Designing an antibody Fv against ComFB

An arginine at the end of a helix, just before a short loop, is the most distinctive residue of this site. The target is the late competence development protein ComFB from Spongiibacter, possibly a single domain of it. All structures and outcomes here are computed, not measured.

Target sequence: MFVVNEATNLMEALVAEEFDAVQVSQRYDHHYVQDLYCLTMNALQPRYVRFVEEARKALTTEERSLLSASIQQAIHDAHALLATERRRLHRQAL

Starting Fv: VH: EVQLQQSGAEVVRSGASVKLSCTASGFTITNYAMHWVKQRPEKGLEWIGWIGKGGSKTYVPKFQGKATMTADTSSNTAYLQLSSLTSEDTAVYYCNAHSGNTPPGENYWGQGTLVTVSA VL: DIVMTQSQKFMSTSVGDRVSITCKASQNVRFYLAWYQQKPGQSPKLMIYSASLRHTGVPDRFTGSGSGTDFTLTISNMQSEDLADYFCQQDYTLPLTFGAGTKLELK

A model of the two together, with the target as the first chain:
């Protein structure tokens, strides 16, 4: 077991909230959702915490708004990248 | 070829029920969110609801009790049943499949089914 | 429910013109905004999704812009085949809702 086993990236919880709010799993196939999540997470600055629920409650209204805006932009950019990448891969397969 | 083929026009009496079909070819409907949309010339497009890829159903509140969406995976067909028909139900009804990246990773529409409710 | 408002029901235009169709959401919908084209007797056709991303096969002359509550579909170098009804739709939250449409007509 790695010695650090109680750290969690708060941004995972916040991105999951946004994904649930829009029901991405009901809109897109499983593989697309995985790629979307990866691209979204990699575009965000991680925020490692030990206690996710406490960290969420400690966010000020201003912090929550800024993080929400960053997450929404990251998701939008991820969709744009996937649209370009998937189109490119489709052409190569032809 | 990818296609959503809807059942033919219906003329039905007020108070009756009708069941519309939407059959997919070229893709599997369980990989898509299957939407239903009502269109009347003066009211525009109204979203009725969807069956998500996981099979869960969501209805707009005004269509609760009016509309019933189902899907038959063996026939690759989605259904919309409309009950207790009134003149307000006279419309064209579309099925619509929405997907992100499965072949074909597109947004597909059926050709629409006209339902006419007579007195 | 999020109300989508297209304030112009009709717009007169000419081939070659630049046309802008607006759509306003009653609440912040982030980037979850689509534009559909519908010609008489046909089903809707997706043109733009995620506010600004062109659907496959949509010509470059169609450009979507905006975020939050104010959105614009712009058609540069308008062509005769672009004469149609154009609808915005939010897909941020359920129920999904449409604008009432803007019909492009020749002058």
């Amino acid at each position: 077991m790695f010695v650090v086993n109680e750290a969690t990236n708060l941004m995972e919880a916040l991105v999951a909230e946004e994904f649930d709010a829009v029901q991405v799993s009901q809109r897109y196939d499983h593989h697309y959702v995985q790629d979307l999540y990866c691209l979204t997470m990699n575009a965000l600055q991680p925020r490692y915490v030990r206690f996710v629920e406490e960290a969420r409650k400690a966010l000020t209204t201003e912090e929550r708004s800024l993080l929400s805006a960053s997450i929404q932009q990251a998701i939008h950019d991820a969709h744009a990248l996937l649209a370009t990448e998937r189109r490119r891969l489709h052409r190569q397969a032809l | 070829e990818v296609q959503l083929q809807q059942s033919g026009a219906e003329v039905v009496r007020s108070g009756a029920s009708v069941k519309l079909s939407c059959t997919a070819s070229g893709f599997t409907i369980t990989n898509y969110a299957m939407h239903w949309v009502k269109q009347r010339p003066e009211k525009g497009l109204e979203w009725i609801g969807w069956i998500g890829k996981g099979g869960s159903k969501t209805y707009v509140p005004k269509f609760q009790g009016k509309a019933t969406m189902t899907a038959d995976t063996s026939s690759n067909t989605a259904y919309l049943q409309l009950s207790s028909l009134t003149s307000e139900d006279t419309a064209v009804y579309y099925c619509n499949a929405h997907s992100g990246n499965t072949p074909p990773g597109e947004n597909y529409w059926g050709q629409g089914t006209l339902v006419t409710v007579s007195a | 429910d999020i109300v989508m408002t297209q304030s112009q029901k009709f717009m007169s235009t000419s081939v070659g013109d630049r046309v802008s169709i607006t759509c306003k959401a009653s609440q912040n919908v982030r980037f979850y905004l689509a534009w559909y084209q519908q010609k008489p007797g046909q089903s809707p056709k997706l043109m733009i999704y995620s506010a600004s991303l062109r659907h496959t096969g949509v010509p470059d002359r169609f450009t979507g812009s905006g975020s939050g509550t104010d959105f614009t579909l712009t058609i540069s170098n308008m062509q005769s085949e672009d004469l149609a009804d154009y609808f915005c739709q939010q897909d941020y939250t359920l129920p999904l809702t449409f604008g009432a449409g803007t019909k492009l007509e020749l002058k």

Numbering is sequential along each chain. H: and L: mark the binder's heavy and light chains, and unprefixed residues belong to the target. That arginine is Arg27, initially held by a backbone hydrogen bond with L:Asp91. Each design is compared with the parent, the best design so far, and its changes are kept only if it becomes the new parent.

1. With H:asparagine 101 to methionine and L:phenylalanine 31 to glycine, how does predicted binding compare with the parent's? Prediction: it is worse. In the parent, H:Asn101 in CDR-H3 rests against Tyr32, and L:Phe31 in CDR-L1 lies on Gln73 and His76. The variant cannot be placed reliably. Losing the ring may cost surface contact, but neither change is isolated.

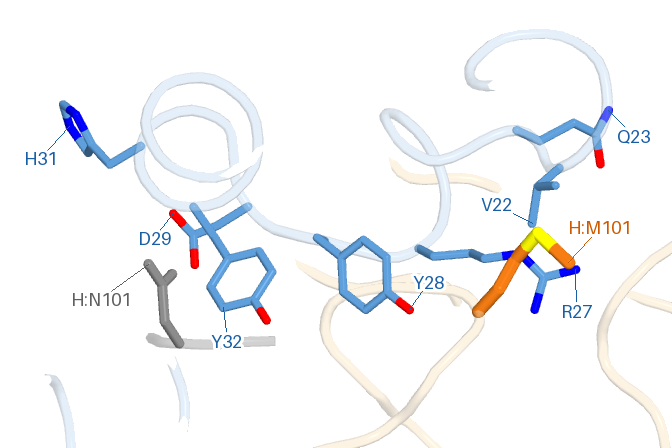
H:asparagine 101 to methionine near Asp29 and Tyr32, with the variant laid onto the parent's pose (old side chain gray, new orange, target blue). Each close-up shows one of several predicted models, with close polar atoms joined by dashes; some don't hold up in repeat predictions, and the text doesn't count them.

2. Is L:serine 52 to tyrosine better, worse or a tie? Prediction: worse. This CDR-L2 serine only grazes His76, and with tyrosine the pose is uncertain. A large ring may not fit so close to the helix.

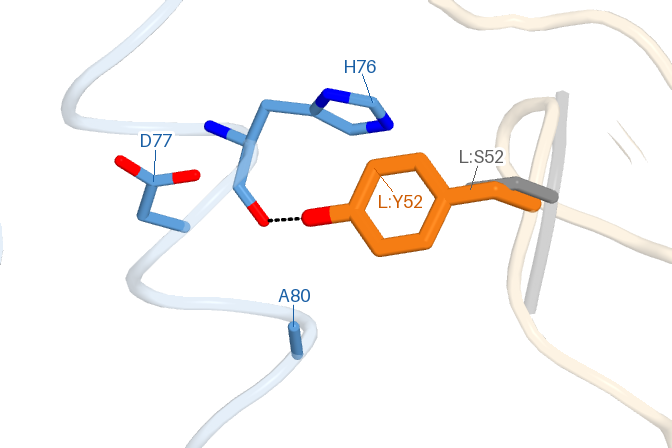
L:serine 52 to tyrosine, with His76, Asp77 and Ala80.

3. Does L:leucine 96 to tyrosine tighten or loosen the modelled complex? Prediction: it tightens it, and this becomes the parent. Both side chains at this CDR-L3 position merely brush Arg27, but the pose shifts and L:Tyr32 comes to rest against that arginine. The benefit may therefore be indirect.

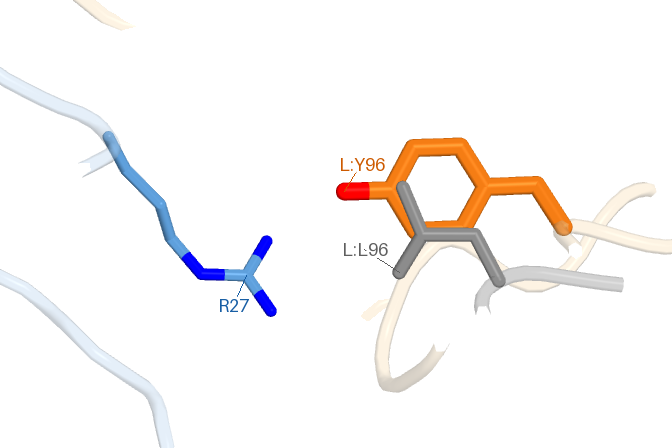
L:leucine 96 to tyrosine, with Arg27.

4. Do L:phenylalanine 31 to glutamine and L:threonine 56 to valine give a stronger predicted binder? Prediction: no, a far weaker one. In the parent, L:Phe31 covers Gln72, Gln73 and His76, while L:Thr56 in CDR-L2 hardly reaches Arg87. The variant has no reliable pose. The lost ring is the likelier cause, though the changes are not separated.

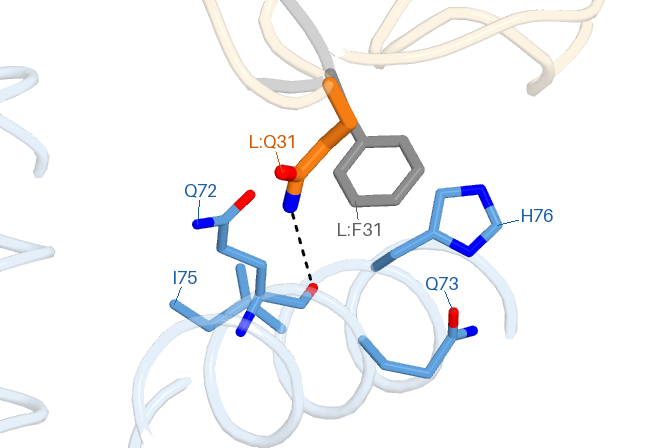
L:phenylalanine 31 to glutamine, with Gln72, Gln73, Ile75 and His76.

5. After L:arginine 30 to tyrosine, how does modelled binding compare? Prediction: it is better, giving a new parent. This CDR-L1 position trades a salt bridge with Glu18 for contact with Ser68 and Ala69, while keeping Gln72. The pose shifts: L:Tyr32 leaves Arg27 and hydrogen-bonds to Gln72, and L:Ser50 gains a hydrogen bond to His76. A broad ring seems to suit this helix face.

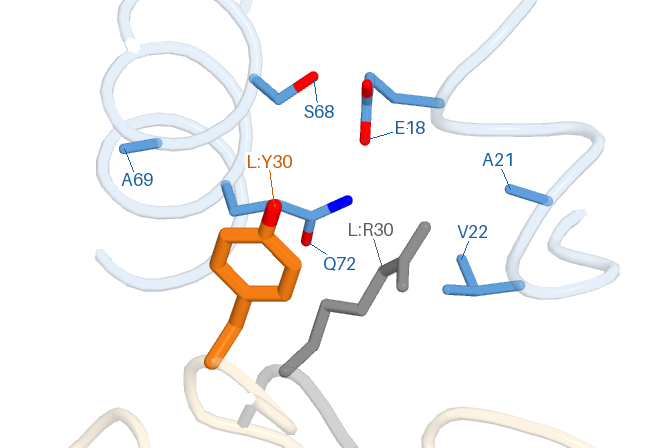
L:arginine 30 to tyrosine, with Glu18, Ser68, Ala69 and Gln72.

6. Which tag fits H:histidine 98 to aspartate with L:tyrosine 92 to arginine: better, worse or tie? Prediction: better, and both changes carry forward. L:Arg92 in CDR-L3 keeps the tyrosine's contact with Val22 and adds a salt bridge to Glu18. H:His98 grazed Arg27, whereas the aspartate has no steady partner. In CDR-H2, H:Trp50 gains Arg27 and H:Lys53 gains Gln26. Pairing Glu18 again plausibly helps, but the credit cannot be divided.

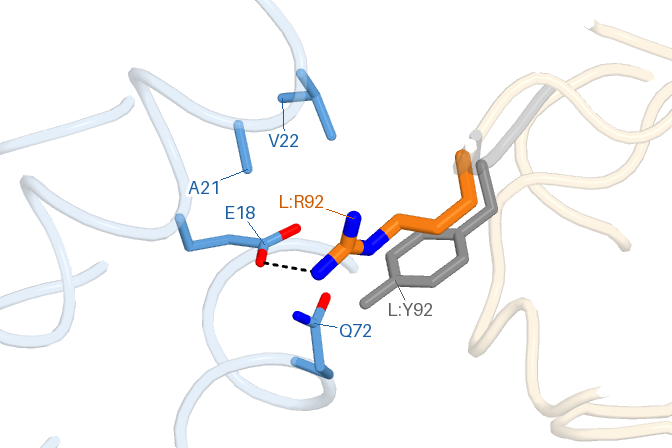
L:tyrosine 92 to arginine, with Glu18, Ala21, Val22 and Gln72.

7. Do L:tyrosine 30 to arginine, L:arginine 92 to tyrosine and L:tyrosine 96 to leucine tighten or loosen the modelled complex? Prediction: they loosen it greatly. These reversions return the Glu18 salt bridge to L:Arg30, but remove the hydrogen bond that L:Tyr96 now makes to Arg27 and the one from L:Tyr32 to Glu18. Only H:Asp98 remains of the accepted changes, and it evidently cannot sustain the gains alone.

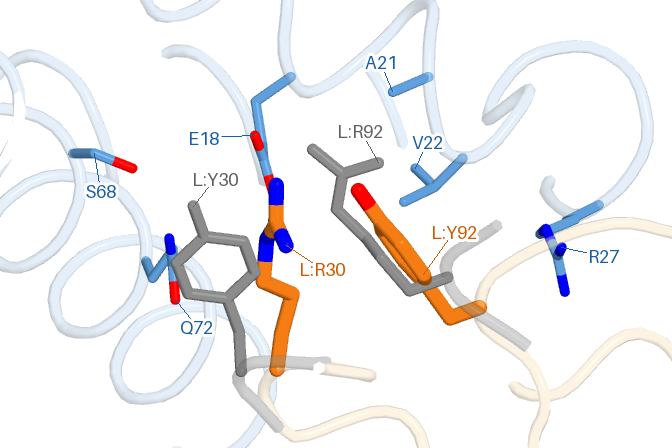
L:arginine 92 to tyrosine and L:tyrosine 30 to arginine, with Glu18, Val22, Arg27 and Gln72.

8. Is predicted binding stronger with H:proline 103 to glutamine, L:aspartate 91 to glycine and L:tyrosine 96 to phenylalanine? Prediction: no, much weaker. H:Gln103 in CDR-H3 touches Ala83 as the proline does. In CDR-L3, however, Arg27 loses its salt bridge with L:Asp91 and its hydrogen bond with L:Tyr96, although the backbone bond survives. Stripping an arginine of these polar partners probably explains the loss.

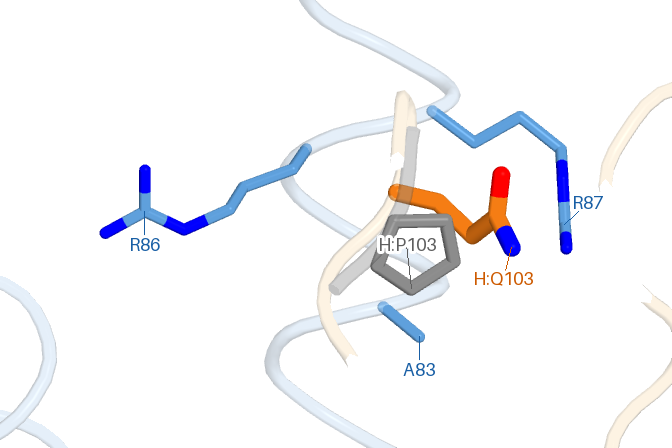
H:proline 103 to glutamine, with Ala83, Arg86 and Arg87.

9. How do H:threonine 102 to phenylalanine and L:tyrosine 30 to methionine affect modelled binding? Prediction: it is far worse. H:Phe102 in CDR-H3 keeps Tyr32 and adds Ala83 and Arg86, while L:Met30 touches Glu18 as well as Gln72. Yet the hydrogen bonds from L:Tyr32 to Glu18 and L:Tyr96 to Arg27 disappear. The added contact apparently fails to repay them, and either change could be responsible.

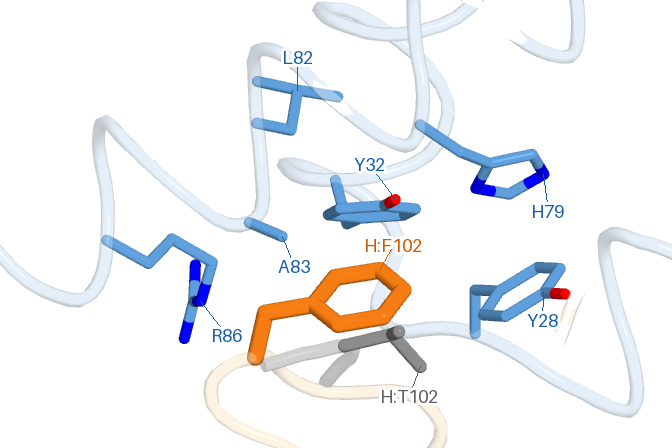
H:threonine 102 to phenylalanine, with Tyr32, Ala83 and Arg86.

10. Better, worse or tie for H:glycine 100 to isoleucine? Prediction: worse. This CDR-H3 glycine skims Arg27, Tyr28 and Tyr32, and isoleucine skims only Arg27. H:Lys53 loses Asp29, and the hold of H:Ser56 on Gln26 is rearranged. In this loop as it stands, the branched side chain seems to find no useful seat.

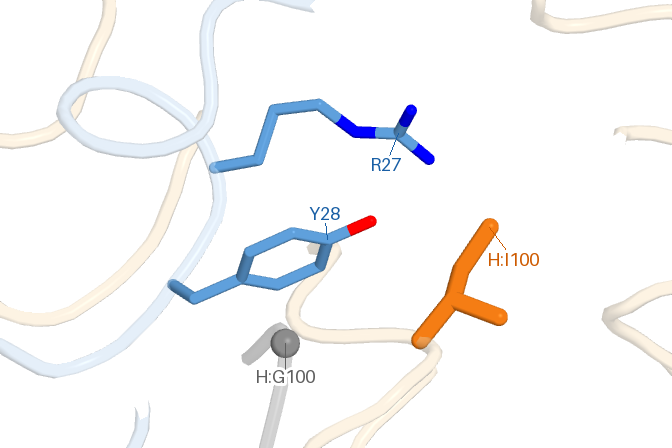
H:glycine 100 to isoleucine, with Arg27 and Tyr28.

11. Is the modelled complex tighter or looser with H:threonine 102 to tryptophan, L:phenylalanine 31 to serine and L:serine 50 to asparagine? Prediction: much looser. H:Trp102 leaves Tyr32 and scarcely reaches Arg86. L:Ser31 keeps His76 but loses Gln72 and Gln73. L:Asn50 in CDR-L2 gains His79 but loses the side-chain hydrogen bond to His76. Each change gives something up, so none can be singled out.

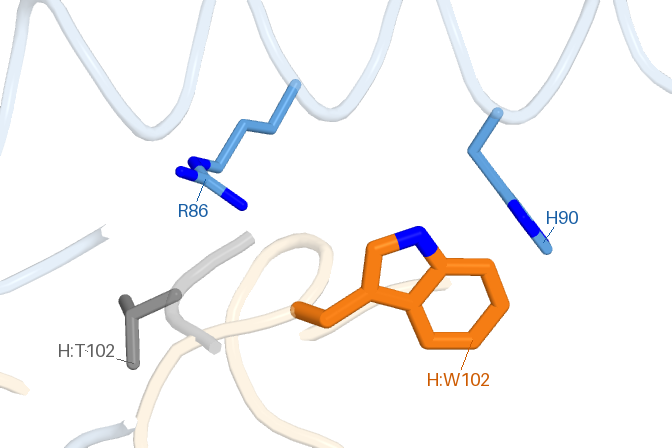
H:threonine 102 to tryptophan, with Arg86 and His90, and the parent laid onto the new pose.

12. Do H:asparagine 101 to isoleucine and L:tyrosine 30 to phenylalanine strengthen predicted binding? Prediction: no, they weaken it. H:Asn101 hydrogen-bonds to Asp29 in this parent, and isoleucine can only lean against it. L:Phe30 still meets Gln72, while H:Ser56 lets go of Gln26. A nonpolar group beside a carboxylate may be costly, though the missing tyrosine hydroxyl could also matter.

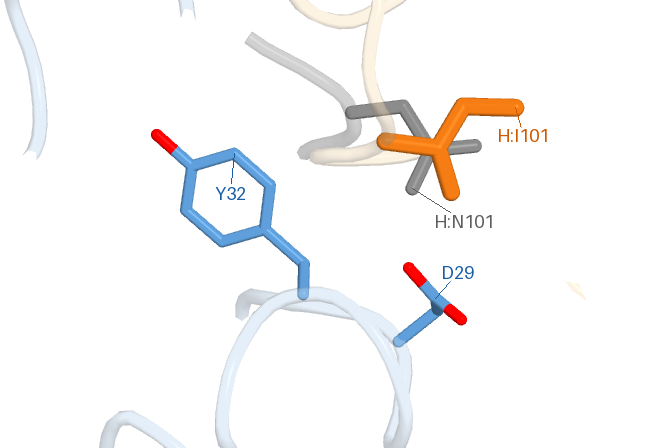
H:asparagine 101 to isoleucine, with Asp29 and Tyr32.

13. Following L:tyrosine 30 to valine, how does predicted binding compare? Prediction: it is far worse. Valine still touches Gln72, and contacts are reshuffled elsewhere, with H:Gly54 and H:Ser56 losing backbone hydrogen bonds to Gln26. The local contacts do not explain so large a loss; perhaps the larger ring helps orient the Fv.

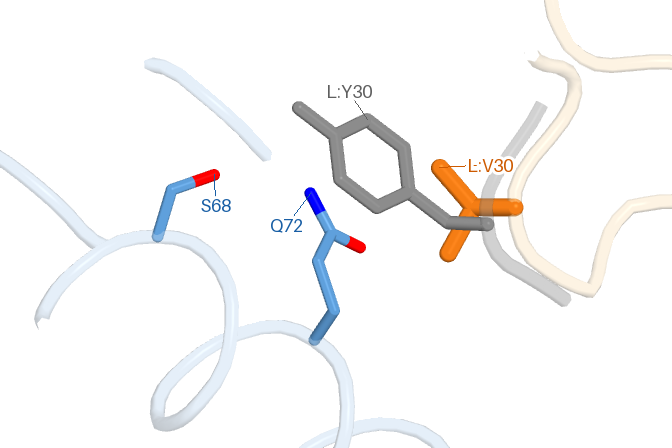
L:tyrosine 30 to valine, with Ser68 and Gln72.

14. Does H:threonine 102 to serine count as better, worse or a tie? Prediction: a tie, so the parent stays. Threonine rests on Tyr32, whereas serine only brushes Tyr28, Tyr32 and His79. The methyl group apparently contributes little.

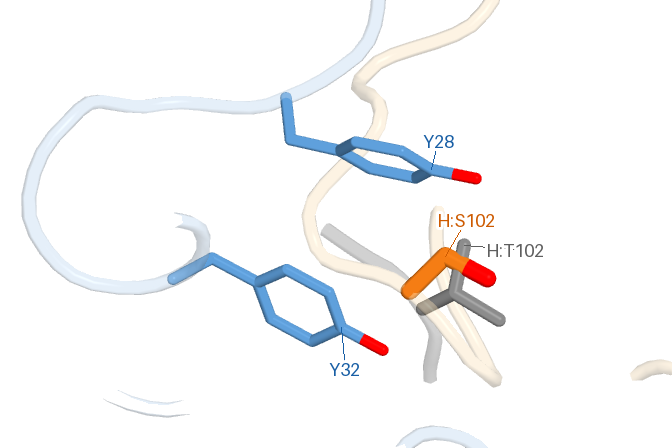
H:threonine 102 to serine, with Tyr28 and Tyr32.

15. Does H:proline 103 to alanine tighten or loosen the modelled complex? Prediction: neither, and the parent stays. Alanine gives up the proline's contact with Ala83, and H:Lys53 loses Asp29. Neither contact seems essential in this pose.

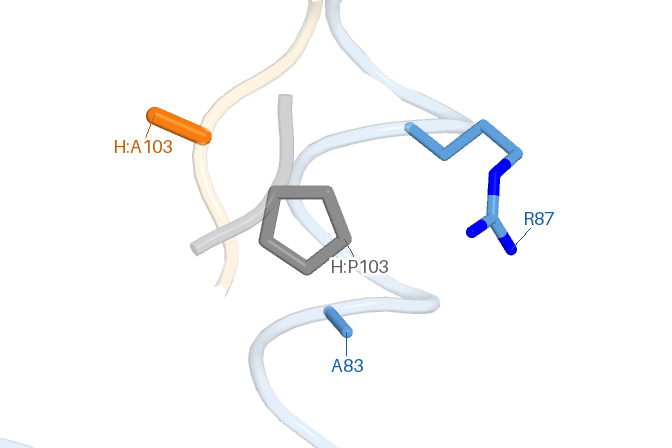
H:proline 103 to alanine, with Ala83 and Arg87.

16. Does L:phenylalanine 31 to leucine make a stronger predicted binder? Prediction: no, a weaker one. Leucine keeps Gln73 and His76 but loses Gln72. Its neighbours gain contacts on that helix, while H:Gly54 and H:Ser56 slip from Gln26. This isolated change suggests that the flat ring offers more than hydrophobicity alone, consistent with designs 1, 4 and 11.

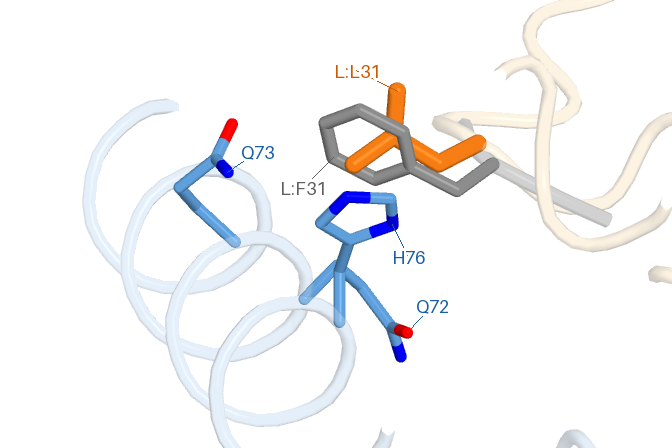
L:phenylalanine 31 to leucine, with Gln72, Gln73 and His76.

17. With H:glycine 100 to isoleucine, H:asparagine 101 to serine and H:proline 104 to glycine, how does modelled binding compare? Prediction: it is better, and this becomes the parent. H:Ile100 now lies along Arg27, Tyr28 and Asp29, making a backbone-to-backbone hydrogen bond with Asp29. H:Ser101 gives up the asparagine's bond to Asp29, H:Gly104 grazes Arg86 where proline had no steady contact, and H:Pro103 settles against Tyr28 and Tyr32. Since isoleucine alone loses in design 10, the smaller neighbours may let CDR-H3 reshape around it.

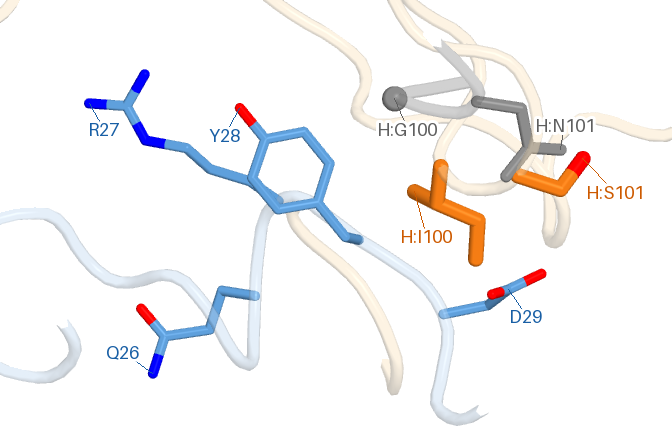
H:glycine 100 to isoleucine and H:asparagine 101 to serine, with Gln26, Arg27, Tyr28 and Asp29.

18. Are H:proline 103 to tryptophan, L:tyrosine 30 to tryptophan and L:arginine 92 to glutamine together better, worse or a tie? Prediction: a tie, so the parent stays. H:Trp103 leaves Tyr28 and Tyr32 for Leu89 and His90, and L:Trp30 adds Ser68 and Ala69 to its Gln72 contact. L:Gln92 loses the Glu18 salt bridge and only brushes Ala21 and Val22. Gains and losses may cancel.

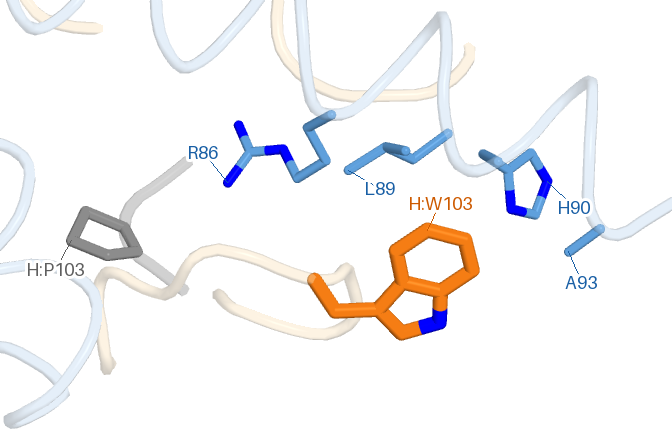
H:proline 103 to tryptophan, with Arg86, Leu89 and His90, and the parent laid onto the new pose.

The best overall is design 17, with a confidently modelled interface and far better predicted binding than the start. It carries H:Asp98, H:Ile100, H:Ser101, H:Gly104, L:Tyr30, L:Arg92 and L:Tyr96.

Final Fv: VH: EVQLQQSGAEVVRSGASVKLSCTASGFTITNYAMHWVKQRPEKGLEWIGWIGKGGSKTYVPKFQGKATMTADTSSNTAYLQLSSLTSEDTAVYYCNADSISTPGGENYWGQGTLVTVSA VL: DIVMTQSQKFMSTSVGDRVSITCKASQNVYFYLAWYQQKPGQSPKLMIYSASLRHTGVPDRFTGSGSGTDFTLTISNMQSEDLADYFCQQDRTLPYTFGAGTKLELK

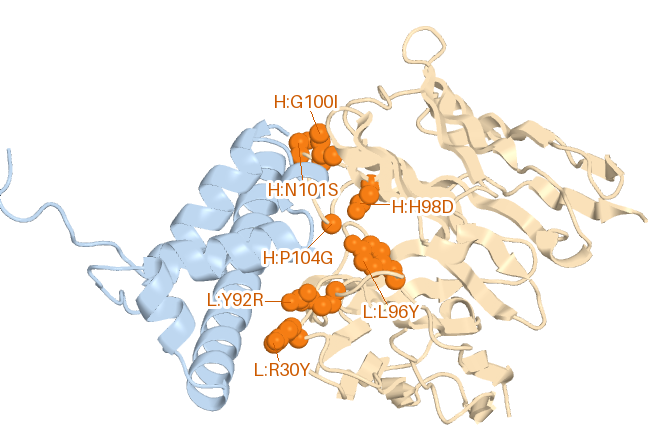
The final complex, with the target pale blue, the binder pale orange and side chains that differ from the start as orange spheres.

The predictions favor surrounding Arg27 with complementary partners: the carboxylate of L:Asp91, the hydroxyl of L:Tyr96, and the surfaces of H:Trp50 and H:Ile100. Along the helix bearing Gln72 and His76, they favor aromatic rings at L:30 and L:31, with small hydrogen-bonding serines at L:50 and L:52. Glu18 is well served by L:Arg92 and L:Tyr32, although a design without that salt bridge can tie when other positions also change. At the Tyr28–Asp29 loop, isoleucine at H:100 is favored only in the company of H:Ser101 and H:Gly104.

H:102 and H:103 tolerate smaller residues in the parent where these are tried, and no design enlarging them comes out ahead. The predictions argue against shrinking L:30 to valine, replacing the ring at L:31, putting a bulky ring at L:52, or stripping Arg27 of its polar partners.